Editing a nanobody against an Rrf2 family regulator

The target is a bacterial Rrf2 family transcriptional regulator.

Target sequence: MKQISSRFSMAVHILSMIALDPLYSTGDRIARSINSNPVVIRRIMAQLKKAGYIETKSGVAGASLRVSPERLTLLDIYRAVESVEGNQLFNFHKEPDPNCSVGMNIESVLLPQLSHAQKAMENELDSVTLAQIVEQLRTKVNAK

Starting nanobody binder, numbered sequentially rather than by an antibody scheme: EVQLVESGGGLVQAGGSLRLSCVASGIIISEVYLAWYRQPPGNERDWVATILRRGTIYADSVKGRFTVSRDNAKNTLYLQMNSLEPEDTATYYCWDNTHRIWGQGTLVTVSS

Here is the predicted structure of the unmutated complex.
């Protein structure tokens, strides 16, 4: 897996910080918490803003959620920050040998199976809300 | 090829209603992430609404007046706009975040 899965985990991290402490959740503080380049954090926050999940105001510290954490699934977050290619677990090799009958047919035979695996992953992400993640984080933070 | 085609725009008096449609092809709308945006004349595109798995979120300026729905059988996303105000005048676009594709837009003009 490339950096694509880290974009998703960063997005969940960002949204969790905003849910727990919106005034504290400035871009710089989020970048320090994630230990990542502030440019990457700003790009992810822009995507979350474009999706309508967060808002920020010029000259106002922090960010706020525009949606209740109970209404936002991990799948919603994944789709907001991942590209079309990043939404897919599998890539097909391209331009197989046209003179090989296996090569000419492998995509049509294999694609249904990979499509089912992709949907299973998406269904798992859809079963978990941001609220569940935030509550688990609160429990761990409060336990020390 | 993925395409989004908006329709239903037109001229309406303040207080009136319109329903916009966004017909999708090359995708299944229940499997992608869709939103409505609008671009007022001479301004940037503004977010209007996003369909989530567990409901829809709306910009504060349209909350309570606009409703998003979809018809999966027709592969169509709708925007029902009620109590229209002159400030709602804009070209309305649907946005597929999964494929990063805009529709071509439909113009809504609200006269006072």
């Amino acid at each position: 897996m490339k950096q694509i899965s880290s974009r998703f985990s960063m997005a969940v991290h960002i949204l969790s910080m905003i849910a727990l402490d919106p005034l504290y959740s400035t871009g710089d503080r989020i970048a320090r918490s994630i230990n990542s380049n502030p440019v990457v954090i700003r790009r992810i926050m822009a995507q979350l803003k474009k999706a309508g999940y967060i808002e920020t105001k010029s000259g106002v510290a922090g960010a706020s959620l525009r949606v209740s954490p109970e209404r936002l699934t991990l799948l919603d977050i994944y789709r907001a920050v991942e590209s079309v290619e990043g939404n897919q677990l599998f890539n097909f090799h391209k331009e197989p040998d046209p003179n090989c009958s296996v090569g000419m047919n492998i995509e049509s035979v294999l694609l249904p199976q990979l499509s089912h695996a992709q949907k299973a992953m998406e269904n798992e992400l859809d079963s978990v809300t941001l609220a569940q993640i935030v509550e688990q984080l609160r429990t761990k933070v409060n336990a020390k | 090829e993925v395409q989004l085609v908006e329709s239903g725009g037109g001229l309406v008096q303040a207080g009136g209603s319109l329903r916009l449609s966004c017909v999708a092809s090359g995708i299944i709308i229940s499997e992608v992430y869709l939103a409505w945006y609008r671009q007022p004349p001479g301004n940037e595109r503004d977010w209007v609404a996003t369909i989530l798995r567990r409901g829809t979120i709306y910009a504060d300026s349209v909350k309570g007046r606009f409703t998003v729905s979809r018809d999966n059988a027709k592969n169509t996303l709708y925007l029902q706009m009620n109590s229209l105000e002159p400030e709602d005048t804009a070209t309305y676009y649907c946005w597929d975040n999964t494929h990063r594709i805009w529709g071509q837009g439909t113009l809504v003009t609200v006269s006072s």

Every structure and binding outcome here is a computed prediction, and none is measured in the laboratory.

1. Q: What happens with the binder edits Y to F at position 33 (CDR1) and L to G at position 52 (CDR2)? A: The variant ranks worse, so the starting design remains the baseline, the best so far. In that design, binder Y33 hydrogen-bonds to the target's A51 backbone and Y53, while binder L52 rests against target Y53, L72 and D76. The edits remove a hydroxyl and a hydrophobic side chain. Either loss could matter, and the variant cannot be placed reliably.

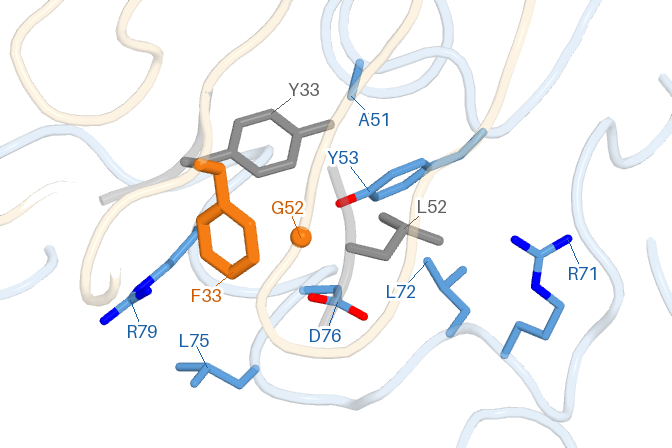
Y33F and L52G, laid onto the baseline pose near target A51, Y53, L72 and D76, with old side chains gray, new ones orange and target residues blue. These views use one predicted model apiece and draw its polar contacts as dashes; the text follows the consensus of the predictions, so the two can differ.

2. Q: What about Y to F at position 33 with N to D at position 97 (CDR3)? A: Predicted binding is weaker, and the baseline stays. Binder N97 hydrogen-bonds to the target's A80 backbone, and aspartate lacks its donor amide. With the tyrosine hydroxyl also gone and the new pose uncertain, the blame cannot be divided.

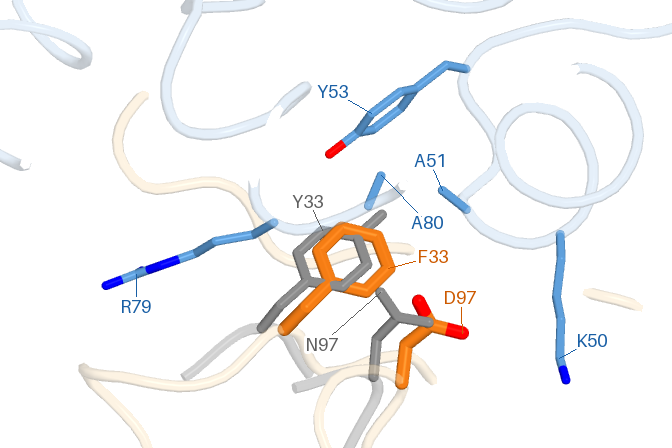
Y33F and N97D near target A51, Y53, R79 and A80.

3. Q: How does R to N at position 100, in CDR3, fare? A: It is predicted to bind more tightly and becomes the baseline. The arginine hydrogen-bonds to the target's E82 backbone, whereas asparagine only grazes target K50. Binder Y33 gains a hydrogen bond to target D76, but binder R53 loses its hold there, and binder E31 loses its salt bridge to target K119. These contacts do not explain the gain, though removing a positive charge near a lysine may help.

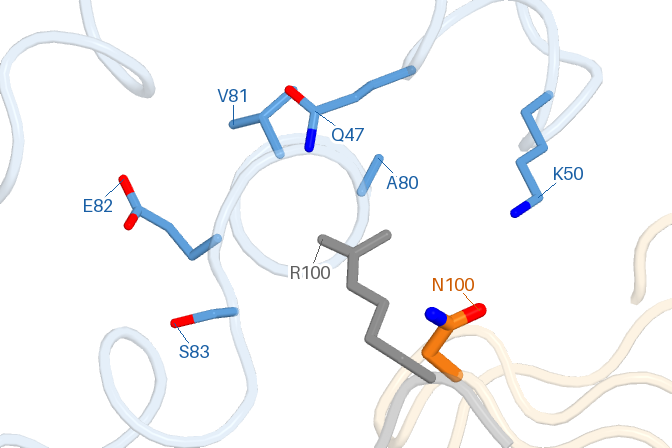
R100N near target K50, A80 and E82.

4. Q: What follows from L to N at position 52 and R to E at position 53, both in CDR2? A: The pair is computed to be strongly unfavorable and is dropped. Binder L52 covers target Y53 and L72, and binder R53 forms a salt bridge with target D126. No dependable pose emerges, plausibly because the edits put a polar group on a hydrophobic patch and an acid beside an acid.

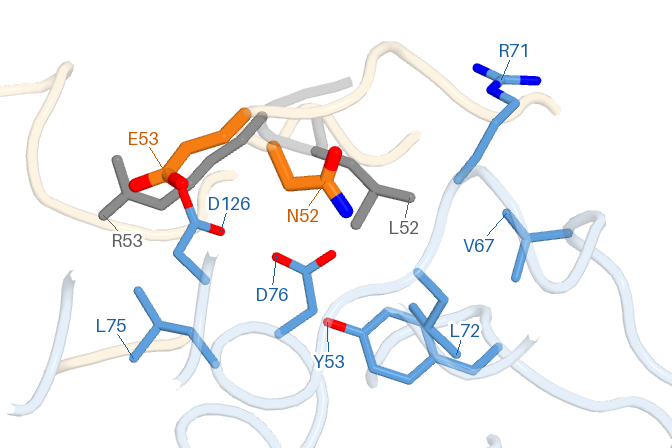
L52N and R53E, laid onto the baseline pose near target Y53, L72, D76 and D126.

5. Q: What comes of T to V at position 50, R to N at position 53, T to E at position 56 and W to Q at position 95? A: The variant ranks far worse and is set aside, its placement unresolved. In CDR2, the edits remove a hydroxyl near the target's A51 backbone and the charge paired with target D126, and alter a residue whose backbone bonds to target R71. CDR3 loses the ring lying against target K50. No single cause can be identified.

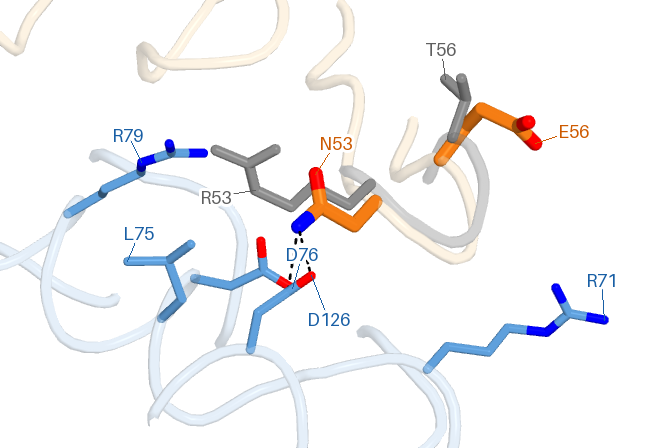
R53N and T56E near target R71, D76 and D126.

6. Q: How about Y to L at position 33, T to M at position 50, T to N at position 56 and I to Q at position 57? A: Predicted binding is much weaker, and none is kept. In the baseline, these binder positions meet target D76 and R79, A51, R71 and V67, respectively. Methionine may crowd A51, and glutamine may suit the nonpolar V67 poorly, but without a trustworthy pose these remain guesses.

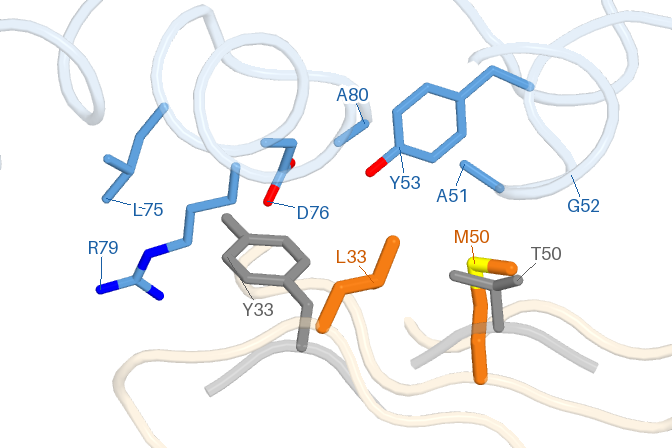
Y33L and T50M near target A51, D76 and R79.

7. Q: What results from E to W at position 31, Y to H at position 33, T to Y at position 50 and R to T at position 54? A: This set is predicted to bind far more weakly and is discarded. The original CDR1 and CDR2 residues contact target R79, D76, A51 and T73. A large ring may not fit where binder T50 approaches the target backbone, though the variant's position is too uncertain to tell.

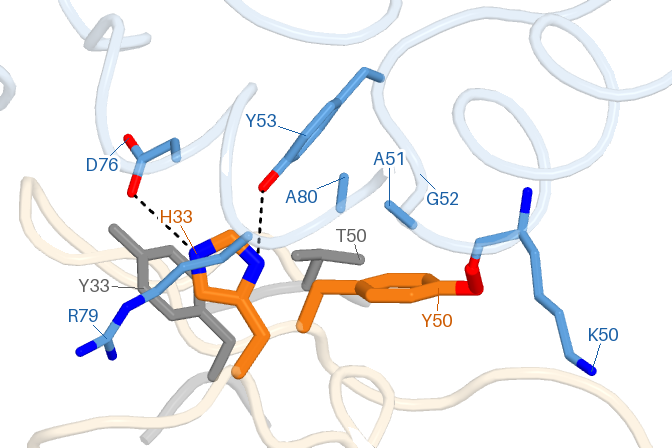
Y33H and T50Y near target A51, D76 and R79.

8. Q: What does R to K at position 53 do alone? A: It ranks about the same, so the arginine stays. Lysine keeps the salt bridge to target D126, while contact with target L75 fades, as does that between binder L52 and target L72. Either positive side chain appears to serve.

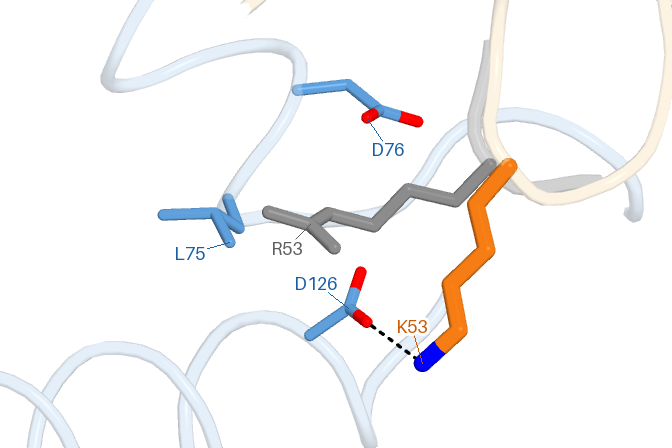
R53K near target L75, D76 and D126.

9. Q: And T to R at position 98, in CDR3? A: The edit is computed to be unfavorable and is not kept. Threonine only brushes target R79 and V84, whereas arginine lies against target V84 and N87. It finds no salt bridge, so its charge may go uncompensated in this setting.

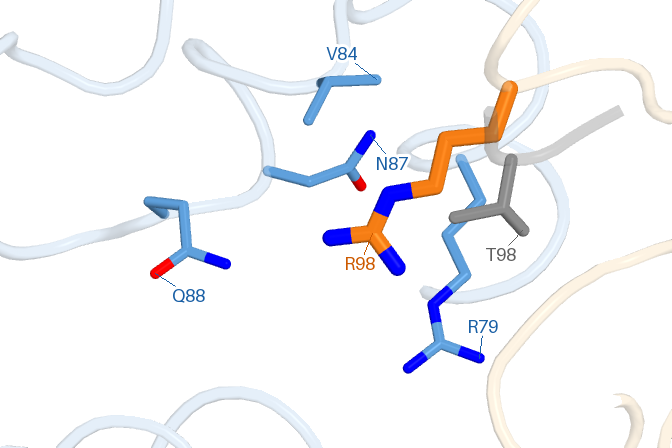
T98R near target R79, V84 and N87.

10. Q: What is the effect of Y to W at position 33? A: Predicted binding is essentially unchanged, and so is the baseline. Tryptophan preserves the hydrogen bond to target D76 and the contact with target R79, and also reaches target L75. The larger ring is accommodated without evident benefit.

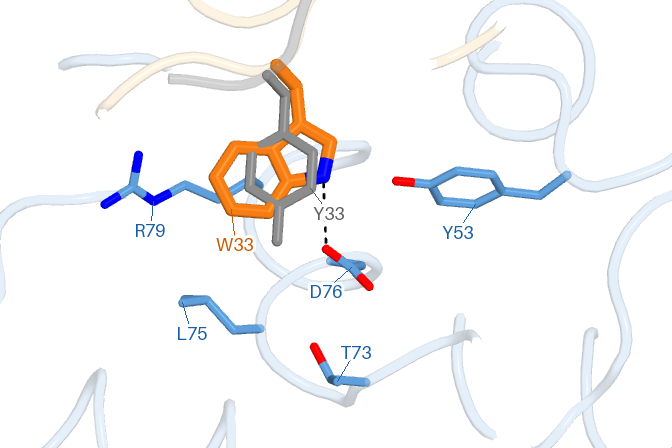
Y33W near target L75, D76 and R79.

11. Q: How do Y to L at position 33 and H to T at position 99 (CDR3) fare together? A: The variant ranks far better, and both edits enter the baseline. Leucine gives up the hydrogen bond to target D76 and settles against target R79 and A80, while binder R53 regains its backbone hydrogen bond to D76. Threonine loses the histidine's contact with target V84 and finds no lasting replacement. A compact side chain at 33 may let CDR2 seat better, although neither edit is tested alone.

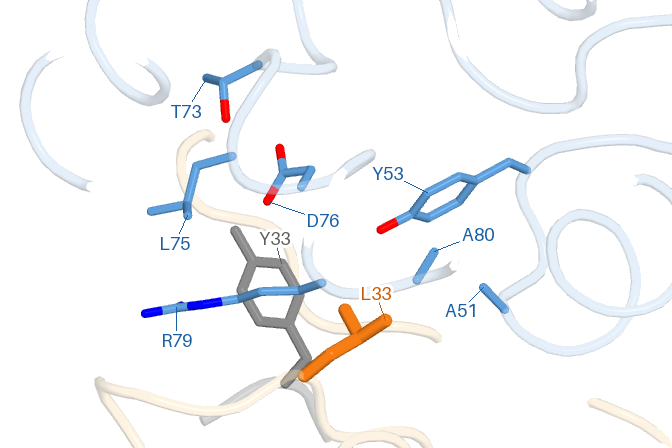
Y33L near target D76, R79 and A80.

12. Q: What about S to D at position 30, in CDR1? A: It ranks level with the baseline and is not adopted. Serine skims target R79, while aspartate hydrogen-bonds to it through the backbone, which needs no particular side chain. Binder N100 also gains a hydrogen bond to target K50, yet the additions bring no clear advantage.

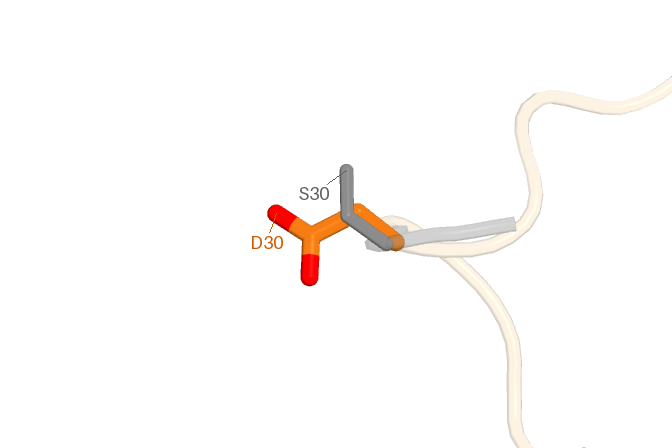
S30D, with no target residue close enough to be drawn.

13. Q: What happens with L to F at position 52? A: It is predicted to bind more weakly, so leucine stays. Phenylalanine keeps target L72 and D76 but loses target Y53. Binder L33 shifts from target R79 and A80 toward A51 and Y53, and binder R53 trades its backbone bond to target D76 for a salt bridge. The ring seems too bulky to leave its neighbours in place.

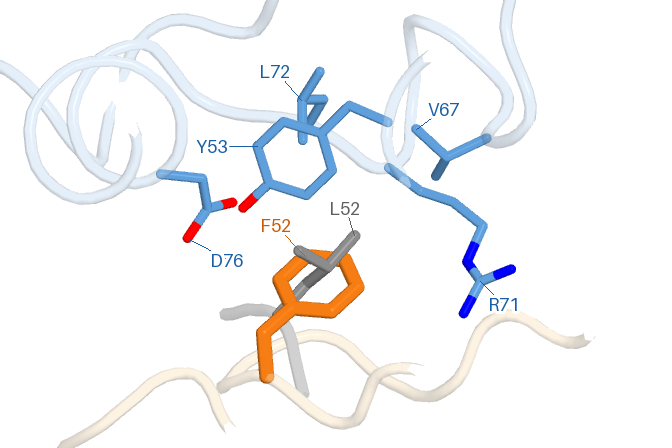
L52F near target Y53, L72 and D76.

14. Q: What comes of combining R to K at position 53 with T to R at position 98? A: The pair is computed to be roughly neutral and is not carried forward. Lysine retains the salt bridge to target D126 but loses target L75 and D76. Arginine exchanges the threonine's hydrogen bond to target N87 for contact with target E82 and V84, and binder N100 bonds to target K50. Gains and losses may cancel.

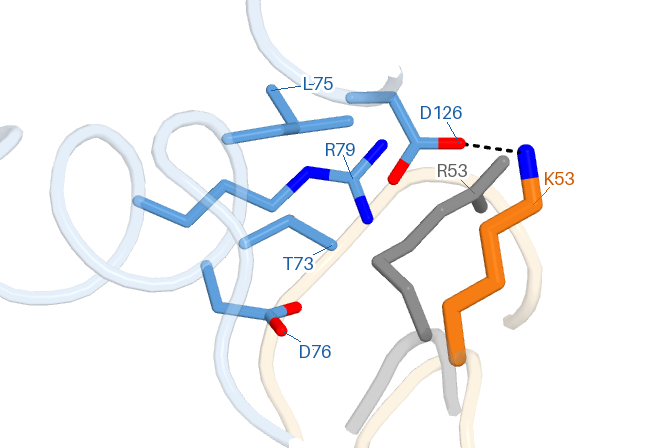
R53K near target L75, D76 and D126.

15. Q: How about L to F at position 33 with T to S at position 98? A: This variant ranks worse, leaving the baseline intact. Phenylalanine adds target A51 and Y53 to the leucine's contacts, while binder T50 loses its packing against A51. Serine swaps the hydrogen bond to target N87 for a backbone pairing with target V84. The ring may crowd its neighbour, but either edit could be responsible.

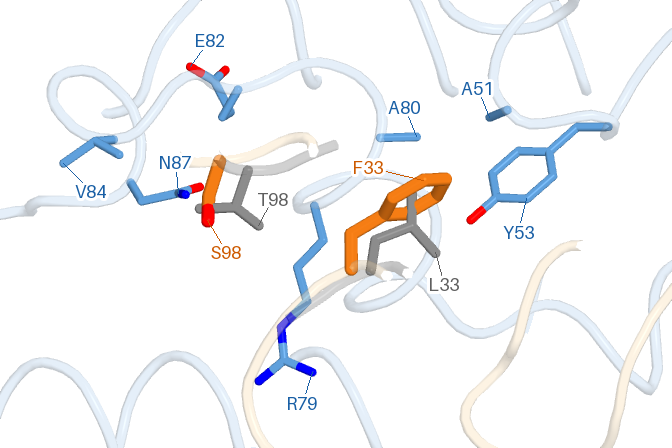
L33F and T98S near target A51, Y53, V84 and N87.

16. Q: What follows from L to I at position 52, R to K at position 53, T to R at position 98 and T to H at position 99? A: Predicted binding is stronger, and all four edits join the baseline. Isoleucine adds target R71 to the leucine's contacts. Lysine keeps the backbone bond to target D76 and stays against D126, though without the salt bridge. Arginine forms a salt bridge with target E82 despite nearby target R79, and histidine just reaches target V84. Binder S30, L33 and N100 gain contacts with target R79, Y53 and K50, respectively. Since the edits at 53 and 98 are neutral together in trial 14, the gain probably involves I52, H99 or both.

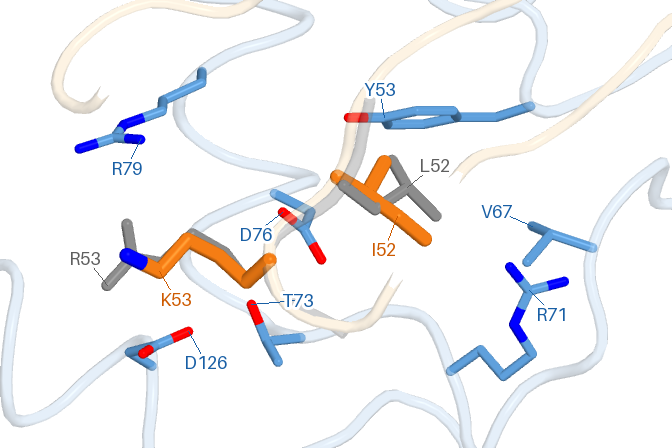
R53K and L52I near target Y53, R71, D76 and D126.

17. Q: What results from I to L at position 52, K to P at position 53, R to W at position 98 and H to R at position 99? A: The variant is predicted to bind much more weakly and is dropped. Leucine loses target R71 and L72. Proline, with no backbone NH to donate, loses the hydrogen bond to target D76. Tryptophan spreads over target E82, S83 and V84 but forfeits the salt bridge, and arginine leans on V84. Binder R54 picks up a salt bridge to target D126, while binder S30 and T56 lose backbone bonds. Proline is a plausible culprit, but is not isolated.

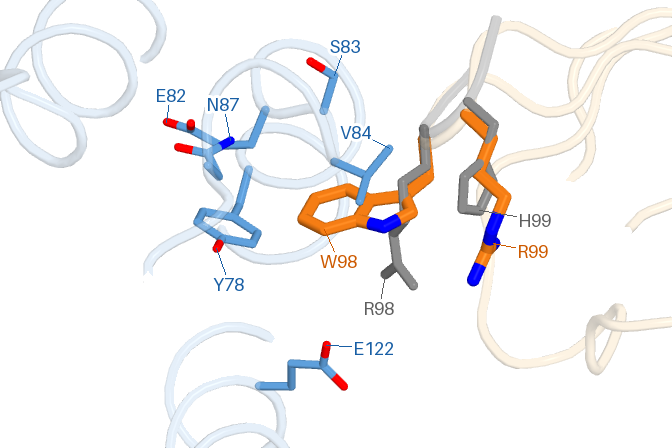
R98W and H99R near target E82, S83 and V84.

18. Q: What about E to R at position 31, T to V at position 50, I to R at position 52 and T to R at position 56? A: The set is computed to be highly unfavorable, and the baseline holds. The edits reverse the charge paired with target K119, remove the hydroxyl near target A51, and add positive charges beside target R71 and the hydrophobic Y53 and L72. Repulsion and lost packing are likely, though no credible pose is available to confirm them.

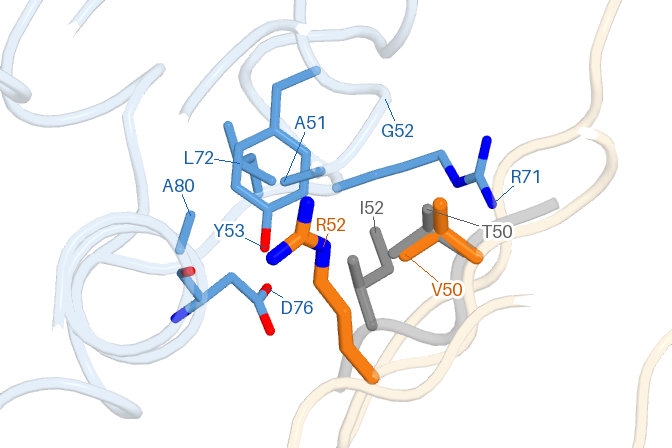
I52R and T50V, laid onto the baseline pose near target A51, Y53, R71 and L72.

The best design overall comes from trial 16. It ranks far better than the start, has a confidently predicted interface, and differs by carrying L33, I52, K53, R98 and N100.

Final sequence: EVQLVESGGGLVQAGGSLRLSCVASGIIISEVLLAWYRQPPGNERDWVATIIKRGTIYADSVKGRFTVSRDNAKNTLYLQMNSLEPEDTATYYCWDNRHNIWGQGTLVTVSS

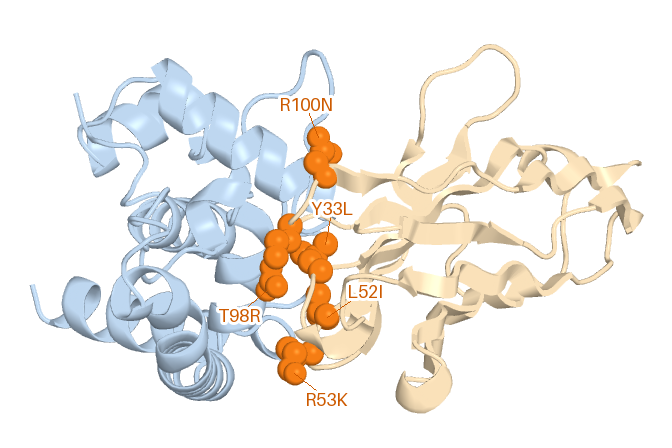
The whole final complex, with the target pale blue, the binder pale orange and side chains that differ from the start as orange spheres.

What does this target want from a binder? The predictions favor compact, branched hydrophobic side chains at binder positions 33 and 52, covering target Y53, L72, A80 and the stems of D76 and R79. They favor lysine or arginine at 53, near target D126, with a backbone free to bond to target D76. At 100, asparagine is preferred over arginine beside target K50. Arginine at 98 depends on context, appearing in the best design where it pairs with target E82.

The best design also retains binder E31 against target K119, T50 against the target's A51 backbone, I57 against target V67 and N97 against the target's A80 backbone. Its Y37, W95 and W102 surround target K50, and its W47 meets target G52 and R66. These are never edited alone, so their individual importance is unknown.

The predictions argue against phenylalanine at 52. With less certainty, because the edits come in groups, they disfavor glycine or polar residues at 52, glutamate or proline at 53, and replacing T50. Extra contacts alone do not ensure stronger predicted binding.